# Swapping antibody side chains against a Nostoc metallopeptidase domain protein

The binder, an antibody Fv, covers a surface of strands, loops and short helical turns where hydrophobic side chains lie among polar ones. That surface belongs to an M10 family metallopeptidase C-terminal domain-containing protein from an unclassified Nostoc.

Target: MANIIGTNGNDTLVGGNGNDTFAFSSYNDGVNSINDFNATNDLIQVSAFGFGGALSTPSLQKSQFTIGTSATTTAQRFIYDNITGALYYDQDGNTGAFTQVKFAQLSAGLSLTNNNFVVV

Starting binder: VH: QVQLQESGPGLVKPSETLSVTCTVSGGSIGRLGNIWGWIRQPPGKGLEWIGSIFNGRFTFYNPSLKSRVTISVDTSKNQFSLKLSSVTAADTAVYYCARRRLGIYDAGGGRETPETYHWGQGTLVTVSS VL: DIQMTQSPSTLSASVGDSVTITCRASQSIEDDLAWYQQKPGKAPKLLIYKADNLASGVPSRFSGSGSGTEFTLTISSLQPDDFATYYCQQGYNTPYTFGQGTKLEIK

Backbone model:
């Protein structure tokens, strides 16, 4: 079980075996790659303050997560592209005032859900 | 099939620490999508959320109690415990442990899994000299 | 903090009646509202989760509706077993909060 903190560069983060937590204080600090993310056991921790967007705490609501290439509702905040493995944050969903930002690269095809997130 | 059982002291003196333990069977505290919580109910009154531990890893407390409350997990015994310090008669209540298994977003889009909720039977803790 | 206000605080009804209990949130909780039934000396029993999903084993005469800030629990064709205290709870954001309760009494 490891608690791995995201960097402000395009670095590769490694959790190894066990139940790992990958923590991000913001989404604007480059793209971290997580090649060994395990959707069954691992968590993505995000800062409510650093991400903004009125995230629910401590669990991400289903309405705030989607699988696809972009937000399709005003409530969606995290977008996982299961074809490419890209993970995006969109501060205002599909309202268009903010462009979504890729902040992490995971493997393609993960069974990622809202329950893989914790908001602190 | 998840079952929760509270065990506690029954009686606690003022200014001491109240301690209650929840033993979980039929499920692991550390699995994702689970919220393990403590709720109390003073006799004849409503329900108050004390705090929860999310996925067995992250604790969140009611701000009204935060300075006095600690929730901890013993994974080897599959238990989670509540400690409430500096108690007064106002802390007399039935203490419940509870589990909520969150729904998940289906990868096929829009399909929701059912949520499940489990409560212990509650244990009365009286604060008295 | 999200305040949950139930109305009425007490409701009198006869077997066979239909009744509605309302719960208002001080800000949007989307659909993350649960309804509980509680009888004296017992733990709360889940009736409805996520505003309108009937919990396993709960009779279909119970139904929930609403989203955002306004929610209702409807009990059609009241049975003797339905006279109890009812609570709503939001699970949207910590601190999780309950309504003050509605006591449903036989009249």

All structures and changes in binding here are predicted, not measured. Residues are numbered sequentially along each chain, without an antibody numbering scheme.

## Light-chain D32R/Y96W

Q: Is my colleague right that light-chain D32R/Y96W weakens the starting design's predicted binding?

A: Yes, greatly. In CDR-L1, R32 keeps the aspartate's hydrogen bond to target Q61, and in CDR-L3, W96 rests on target P58, which tyrosine only grazes. But the pose shifts, and heavy-chain L32 and F54 lose their packing against target L43 and P58, respectively. The added bulk may displace the binder.

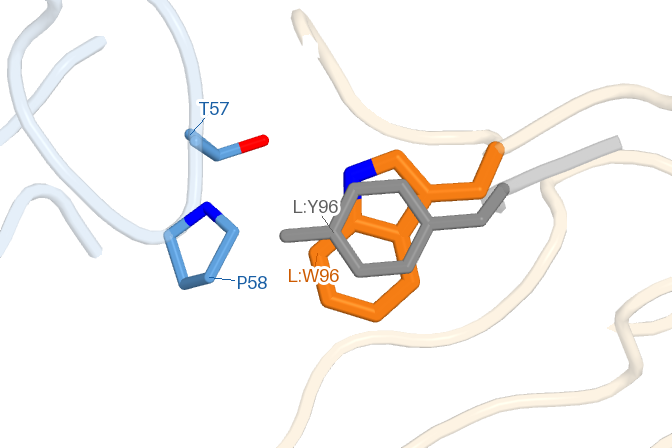
Light-chain Y96W, old side chain gray and new orange, beside target T57 and P58 in blue. Only one of the repeated predictions is pictured each time, with dashes for its possible hydrogen bonds; some don't hold up in repeat predictions, and the text doesn't count them.

## Heavy-chain R101A/A107P

Q: After heavy-chain R101A/A107P, does predicted binding go down?

A: No, it goes up, and this becomes the current lead. Neither residue at CDR-H3 position 101 contacts the target steadily, and position 107 merely trades a brush with target I67 for one with T66. The contacts do not explain the gain, though proline may steady the loop.

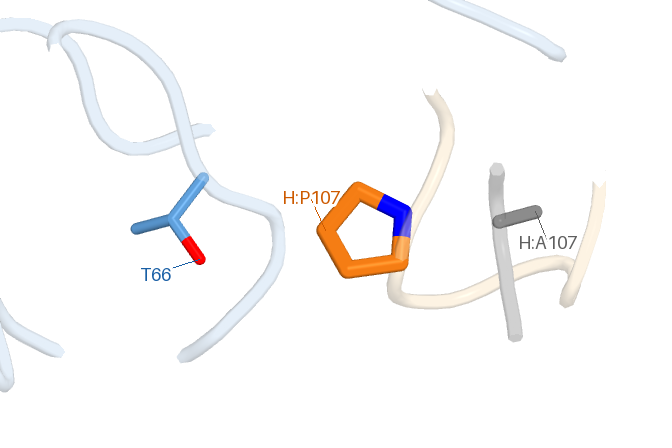
Heavy-chain A107P near target T66, with the old binder laid onto the new pose.

## Heavy-chain F54Q/F58V

Q: Would ordering heavy-chain F54Q/F58V give me a better binder?

A: No, a far worse one is predicted. In CDR-H2, F58 covers target T21, L43, Q45, V118 and V120, while valine reaches only V118. Q54 stays against target P58 and V118 and hydrogen-bonds to S59, but light-chain bonds to target Q61 and S63 disappear. Losing aromatic surface probably loosens the whole fit.

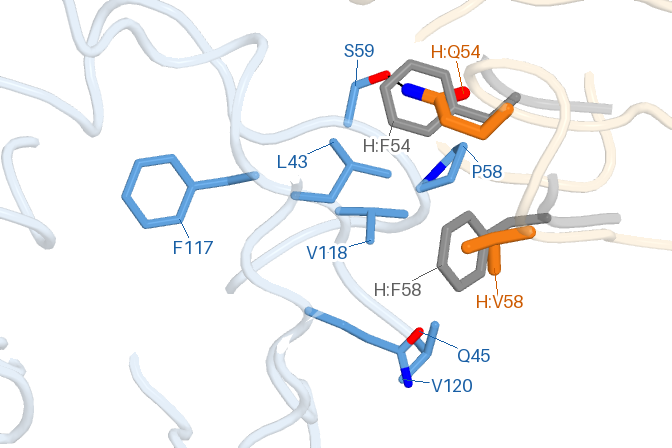
Heavy-chain F54Q/F58V with target L43, Q45, P58, S59, V118 and V120.

## Heavy-chain Y105F and light-chain D32E

Q: Where does heavy-chain Y105F with light-chain D32E land relative to the current lead?

A: Far below it in predicted binding. In CDR-H3, either ring lies against target K62. The longer light-chain E32 touches target Q61 without the aspartate's hydrogen bond, and light-chain K50 loses its bond there too. Disturbed polar geometry may be responsible, although neither swap is tested alone.

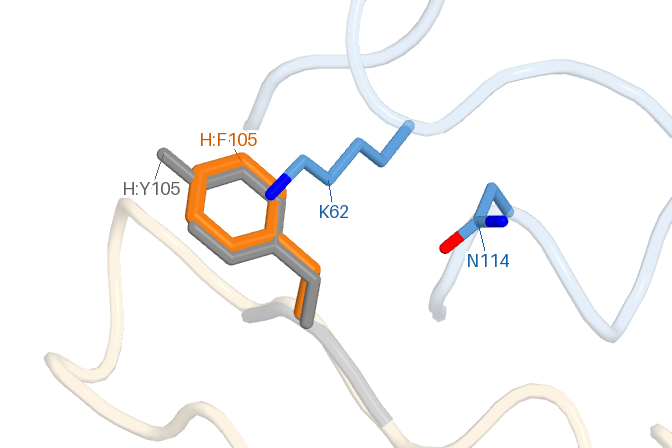
Heavy-chain Y105F with target K62 and N114.

## Heavy-chain T59P/G108L

Q: Does heavy-chain T59P/G108L leave the target bound more firmly?

A: Yes, more firmly in the prediction, so both swaps join the current lead. In CDR-H3, glycine hardly reaches target I67, whereas leucine settles against it, a plausible hydrophobic gain. Position 59 in CDR-H2 has no steady target contact before or after, but proline could contribute through loop shape.

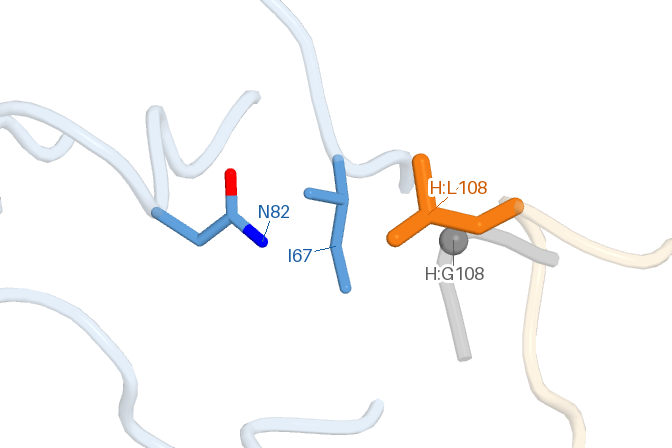
Heavy-chain G108L with target I67 and N82.

## Heavy-chain I104T and light-chain T94I

Q: My colleague expects poorer binding from heavy-chain I104T with light-chain T94I. Do you agree?

A: No, predicted binding is comparable, and the current lead stays. CDR-H3 position 104 only skims target N115 either way. In CDR-L3, isoleucine keeps threonine's contact with target P58 and adds packing against T57. The hydrogen bond to target T57 joins two backbones, which may explain the tolerance.

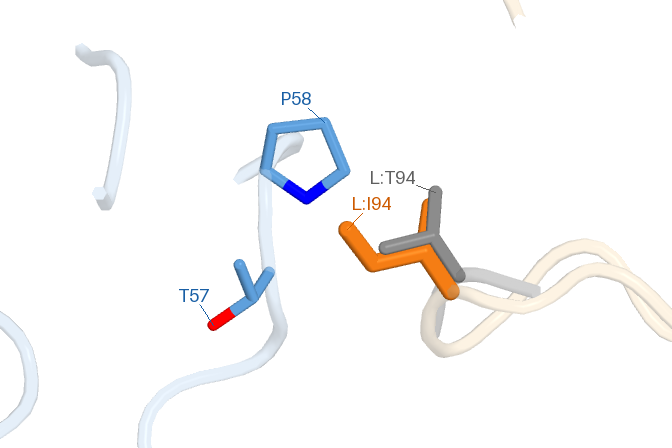
Light-chain T94I with target T57 and P58.

## Heavy-chain I35Y/F54L

Q: Does predicted binding fall after heavy-chain I35Y/F54L?

A: Yes, it falls. In CDR-H1, I35 scarcely meets target S59, while tyrosine hydrogen-bonds to it and leans on P58. L54 keeps phenylalanine's contact with target P58 and adds V118. These added contacts leave the decline unexplained.

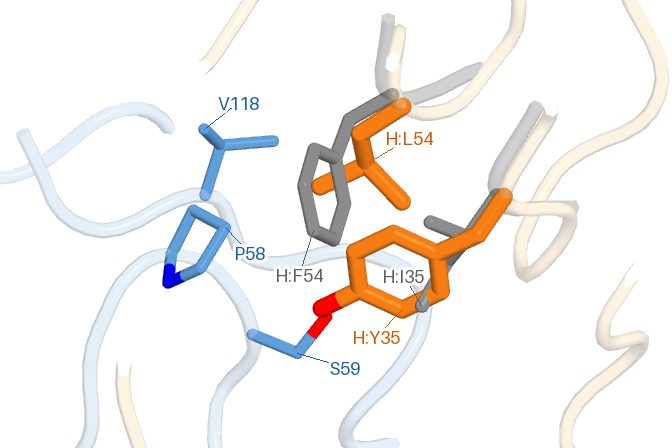
Heavy-chain I35Y/F54L with target P58, S59 and V118.

## Heavy-chain F60W/E112D

Q: Would heavy-chain F60W/E112D be a better binder to order?

A: No, it is predicted to be worse. In CDR-H2, W60 retains target P58 and adds V120. In CDR-H3, D112 keeps the salt bridge to target K62 but loses glutamate's packing against it, and heavy-chain P107 leaves target F65 and T66. Those losses may outweigh the larger ring's reach.

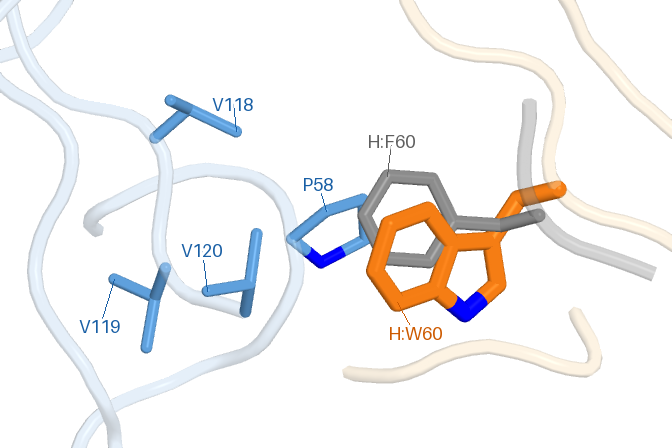
Heavy-chain F60W with target P58, V118, V119 and V120.

## Light-chain E30D/Y96F

Q: Where does light-chain E30D/Y96F stand against the current lead?

A: Below it in predicted binding. In CDR-L1, E30 hydrogen-bonds to target S63, and aspartate seems too short to do so. F96 sits against target P58, which tyrosine only brushes, but that closer contact does not rescue the pair.

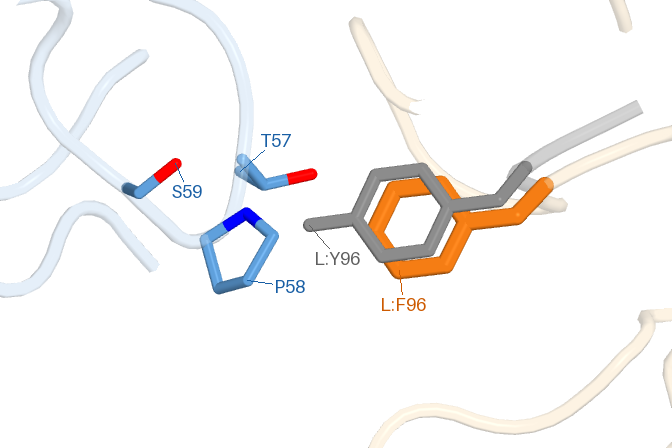
Light-chain Y96F with target T57, P58 and S59.

## Heavy-chain G33F/I35Y

Q: I'm curious: does heavy-chain G33F/I35Y hold the target more firmly?

A: No, less firmly, as modelled. Both CDR-H1 positions begin with only glancing contacts. F33 now lies against target N115 and N116, and Y35 again meets target P58 and hydrogen-bonds to S59. The contacts show no clear cause, though this loop may accommodate large rings poorly.

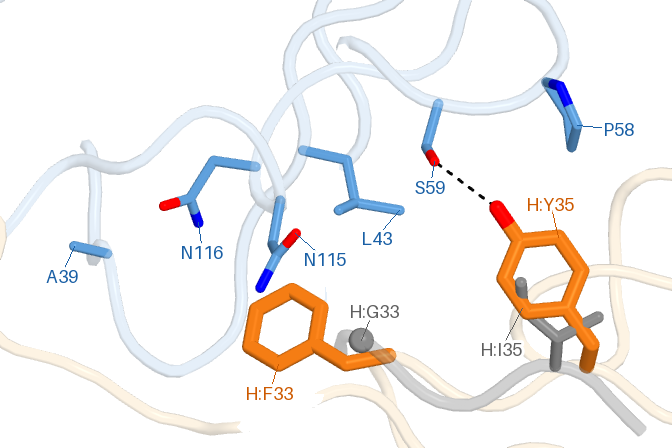
Heavy-chain G33F/I35Y with target P58, S59, N115 and N116.

## Heavy-chain L32D/L102Y

Q: Is it true, as my colleague thinks, that heavy-chain L32D/L102Y binds more poorly?

A: Yes, the predicted loss is large. In CDR-H1, L32 nestles against target T40, N41 and L43. Aspartate gives up that patch, probably because burying a charge there is costly. In CDR-H3, position 102 also switches from target N115 to S59, so the blame may be shared.

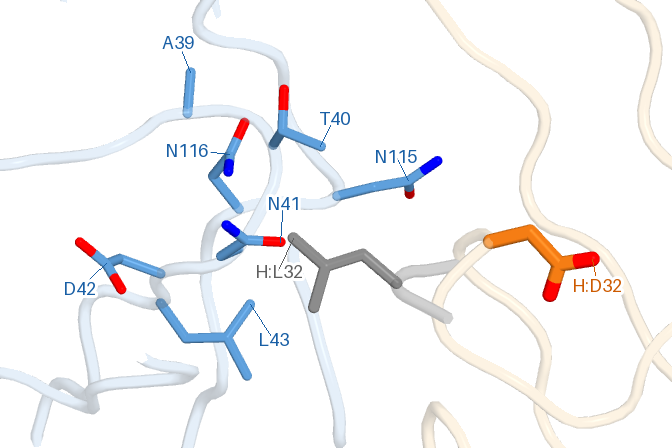
Heavy-chain L32D with target T40, N41, D42, L43 and N115.

## Light-chain E30I/D32H

Q: With light-chain E30I/D32H, does predicted binding drop?

A: Yes, sharply. Isoleucine cannot make glutamate's hydrogen bond to target S63, although H32 still bonds to target Q61. Light-chain K50 now sits near target K62, and removing two acids may leave these like charges poorly offset.

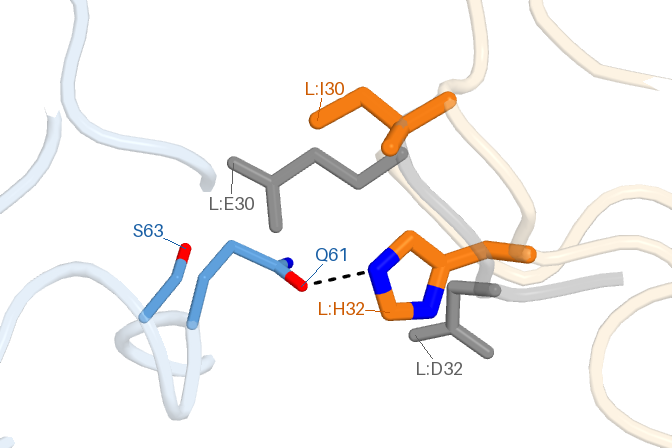
Light-chain E30I/D32H with target Q61 and S63.

## Heavy-chain F54Y/Y105D

Q: Would ordering heavy-chain F54Y/Y105D improve on what I have?

A: No, a worse binder is expected. Y54 keeps target P58, adds S59 and V118, and hydrogen-bonds to the backbone of target F117. D105 still touches target K62, but heavy-chain P107 loses target F65 and T66. The ring at 105 may help support CDR-H3.

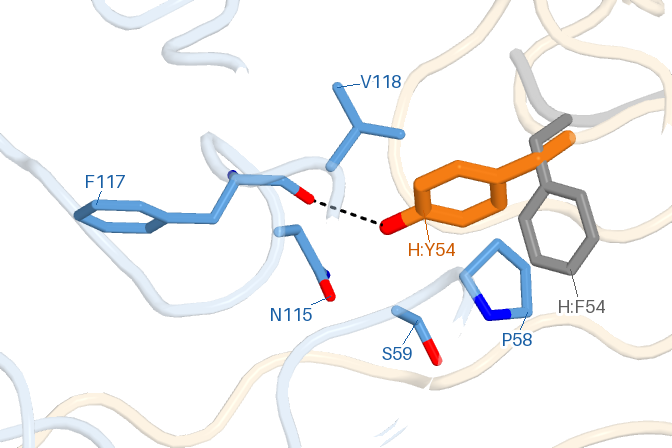
Heavy-chain F54Y with target P58, S59, F117 and V118.

## Heavy-chain R57W/G103T

Q: Where does heavy-chain R57W/G103T land beside the current lead?

A: Far below it in computed binding. In CDR-H2, R57 lies along target M1, N19 and L43, hydrogen-bonding to T21 and the backbones of N19 and N41. Tryptophan retains only the M1 contact. CDR-H3 position 103 keeps its backbone bond to target N115, so losing arginine's network is the likelier cause, though that swap is not isolated.

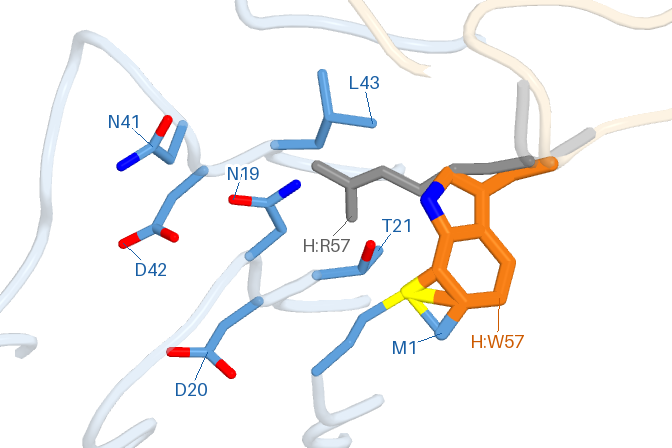
Heavy-chain R57W with target M1, N19, T21, N41 and L43.

## What the predictions favor

The best design carries heavy-chain T59P/R101A/A107P/G108L. It is predicted to bind far better than the start, and its interface is modelled with confidence.

Final binder: VH: QVQLQESGPGLVKPSETLSVTCTVSGGSIGRLGNIWGWIRQPPGKGLEWIGSIFNGRFPFYNPSLKSRVTISVDTSKNQFSLKLSSVTAADTAVYYCARRALGIYDPLGGRETPETYHWGQGTLVTVSS VL: DIQMTQSPSTLSASVGDSVTITCRASQSIEDDLAWYQQKPGKAPKLLIYKADNLASGVPSRFSGSGSGTEFTLTISSLQPDDFATYYCQQGYNTPYTFGQGTKLEIK

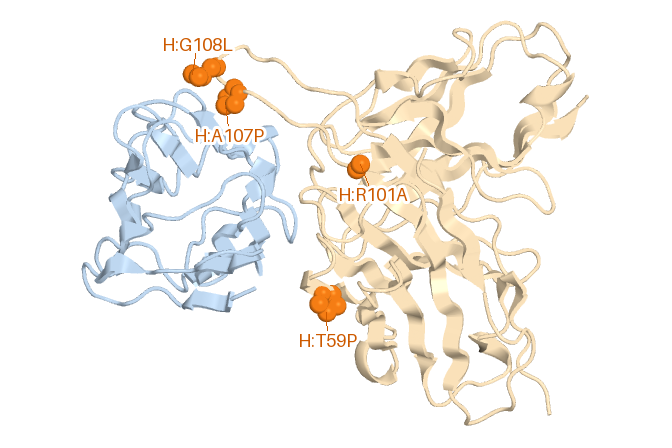
The final complex, target pale blue and binder pale orange, with side chains changed from the start as orange spheres.

Because the swaps come in pairs, preferences at single positions are inferences. On the heavy chain, the predictions favor hydrophobic cover: L32 and F58 over target L43, F54 and F60 over target P58, and P107 and L108 at target I67, accompanied by P59 and A101, which make no steady contact.

They also favor polar partners of suitable length and charge: heavy-chain R57 for target N19, T21 and N41, heavy-chain E112 for target K62, and light-chain E30 and D32 for target S63 and Q61. Backbone hydrogen bonds tie heavy-chain G103 to target N115 and light-chain T94 to target T57.

They disfavor designs that shrink heavy-chain F58, charge heavy-chain L32, replace heavy-chain R57, alter the light-chain acids at 30 and 32, or add rings to CDR-H1. Extra contact alone is a poor guide, since several designs gain it around target P58 and S59 and still lose predicted binding.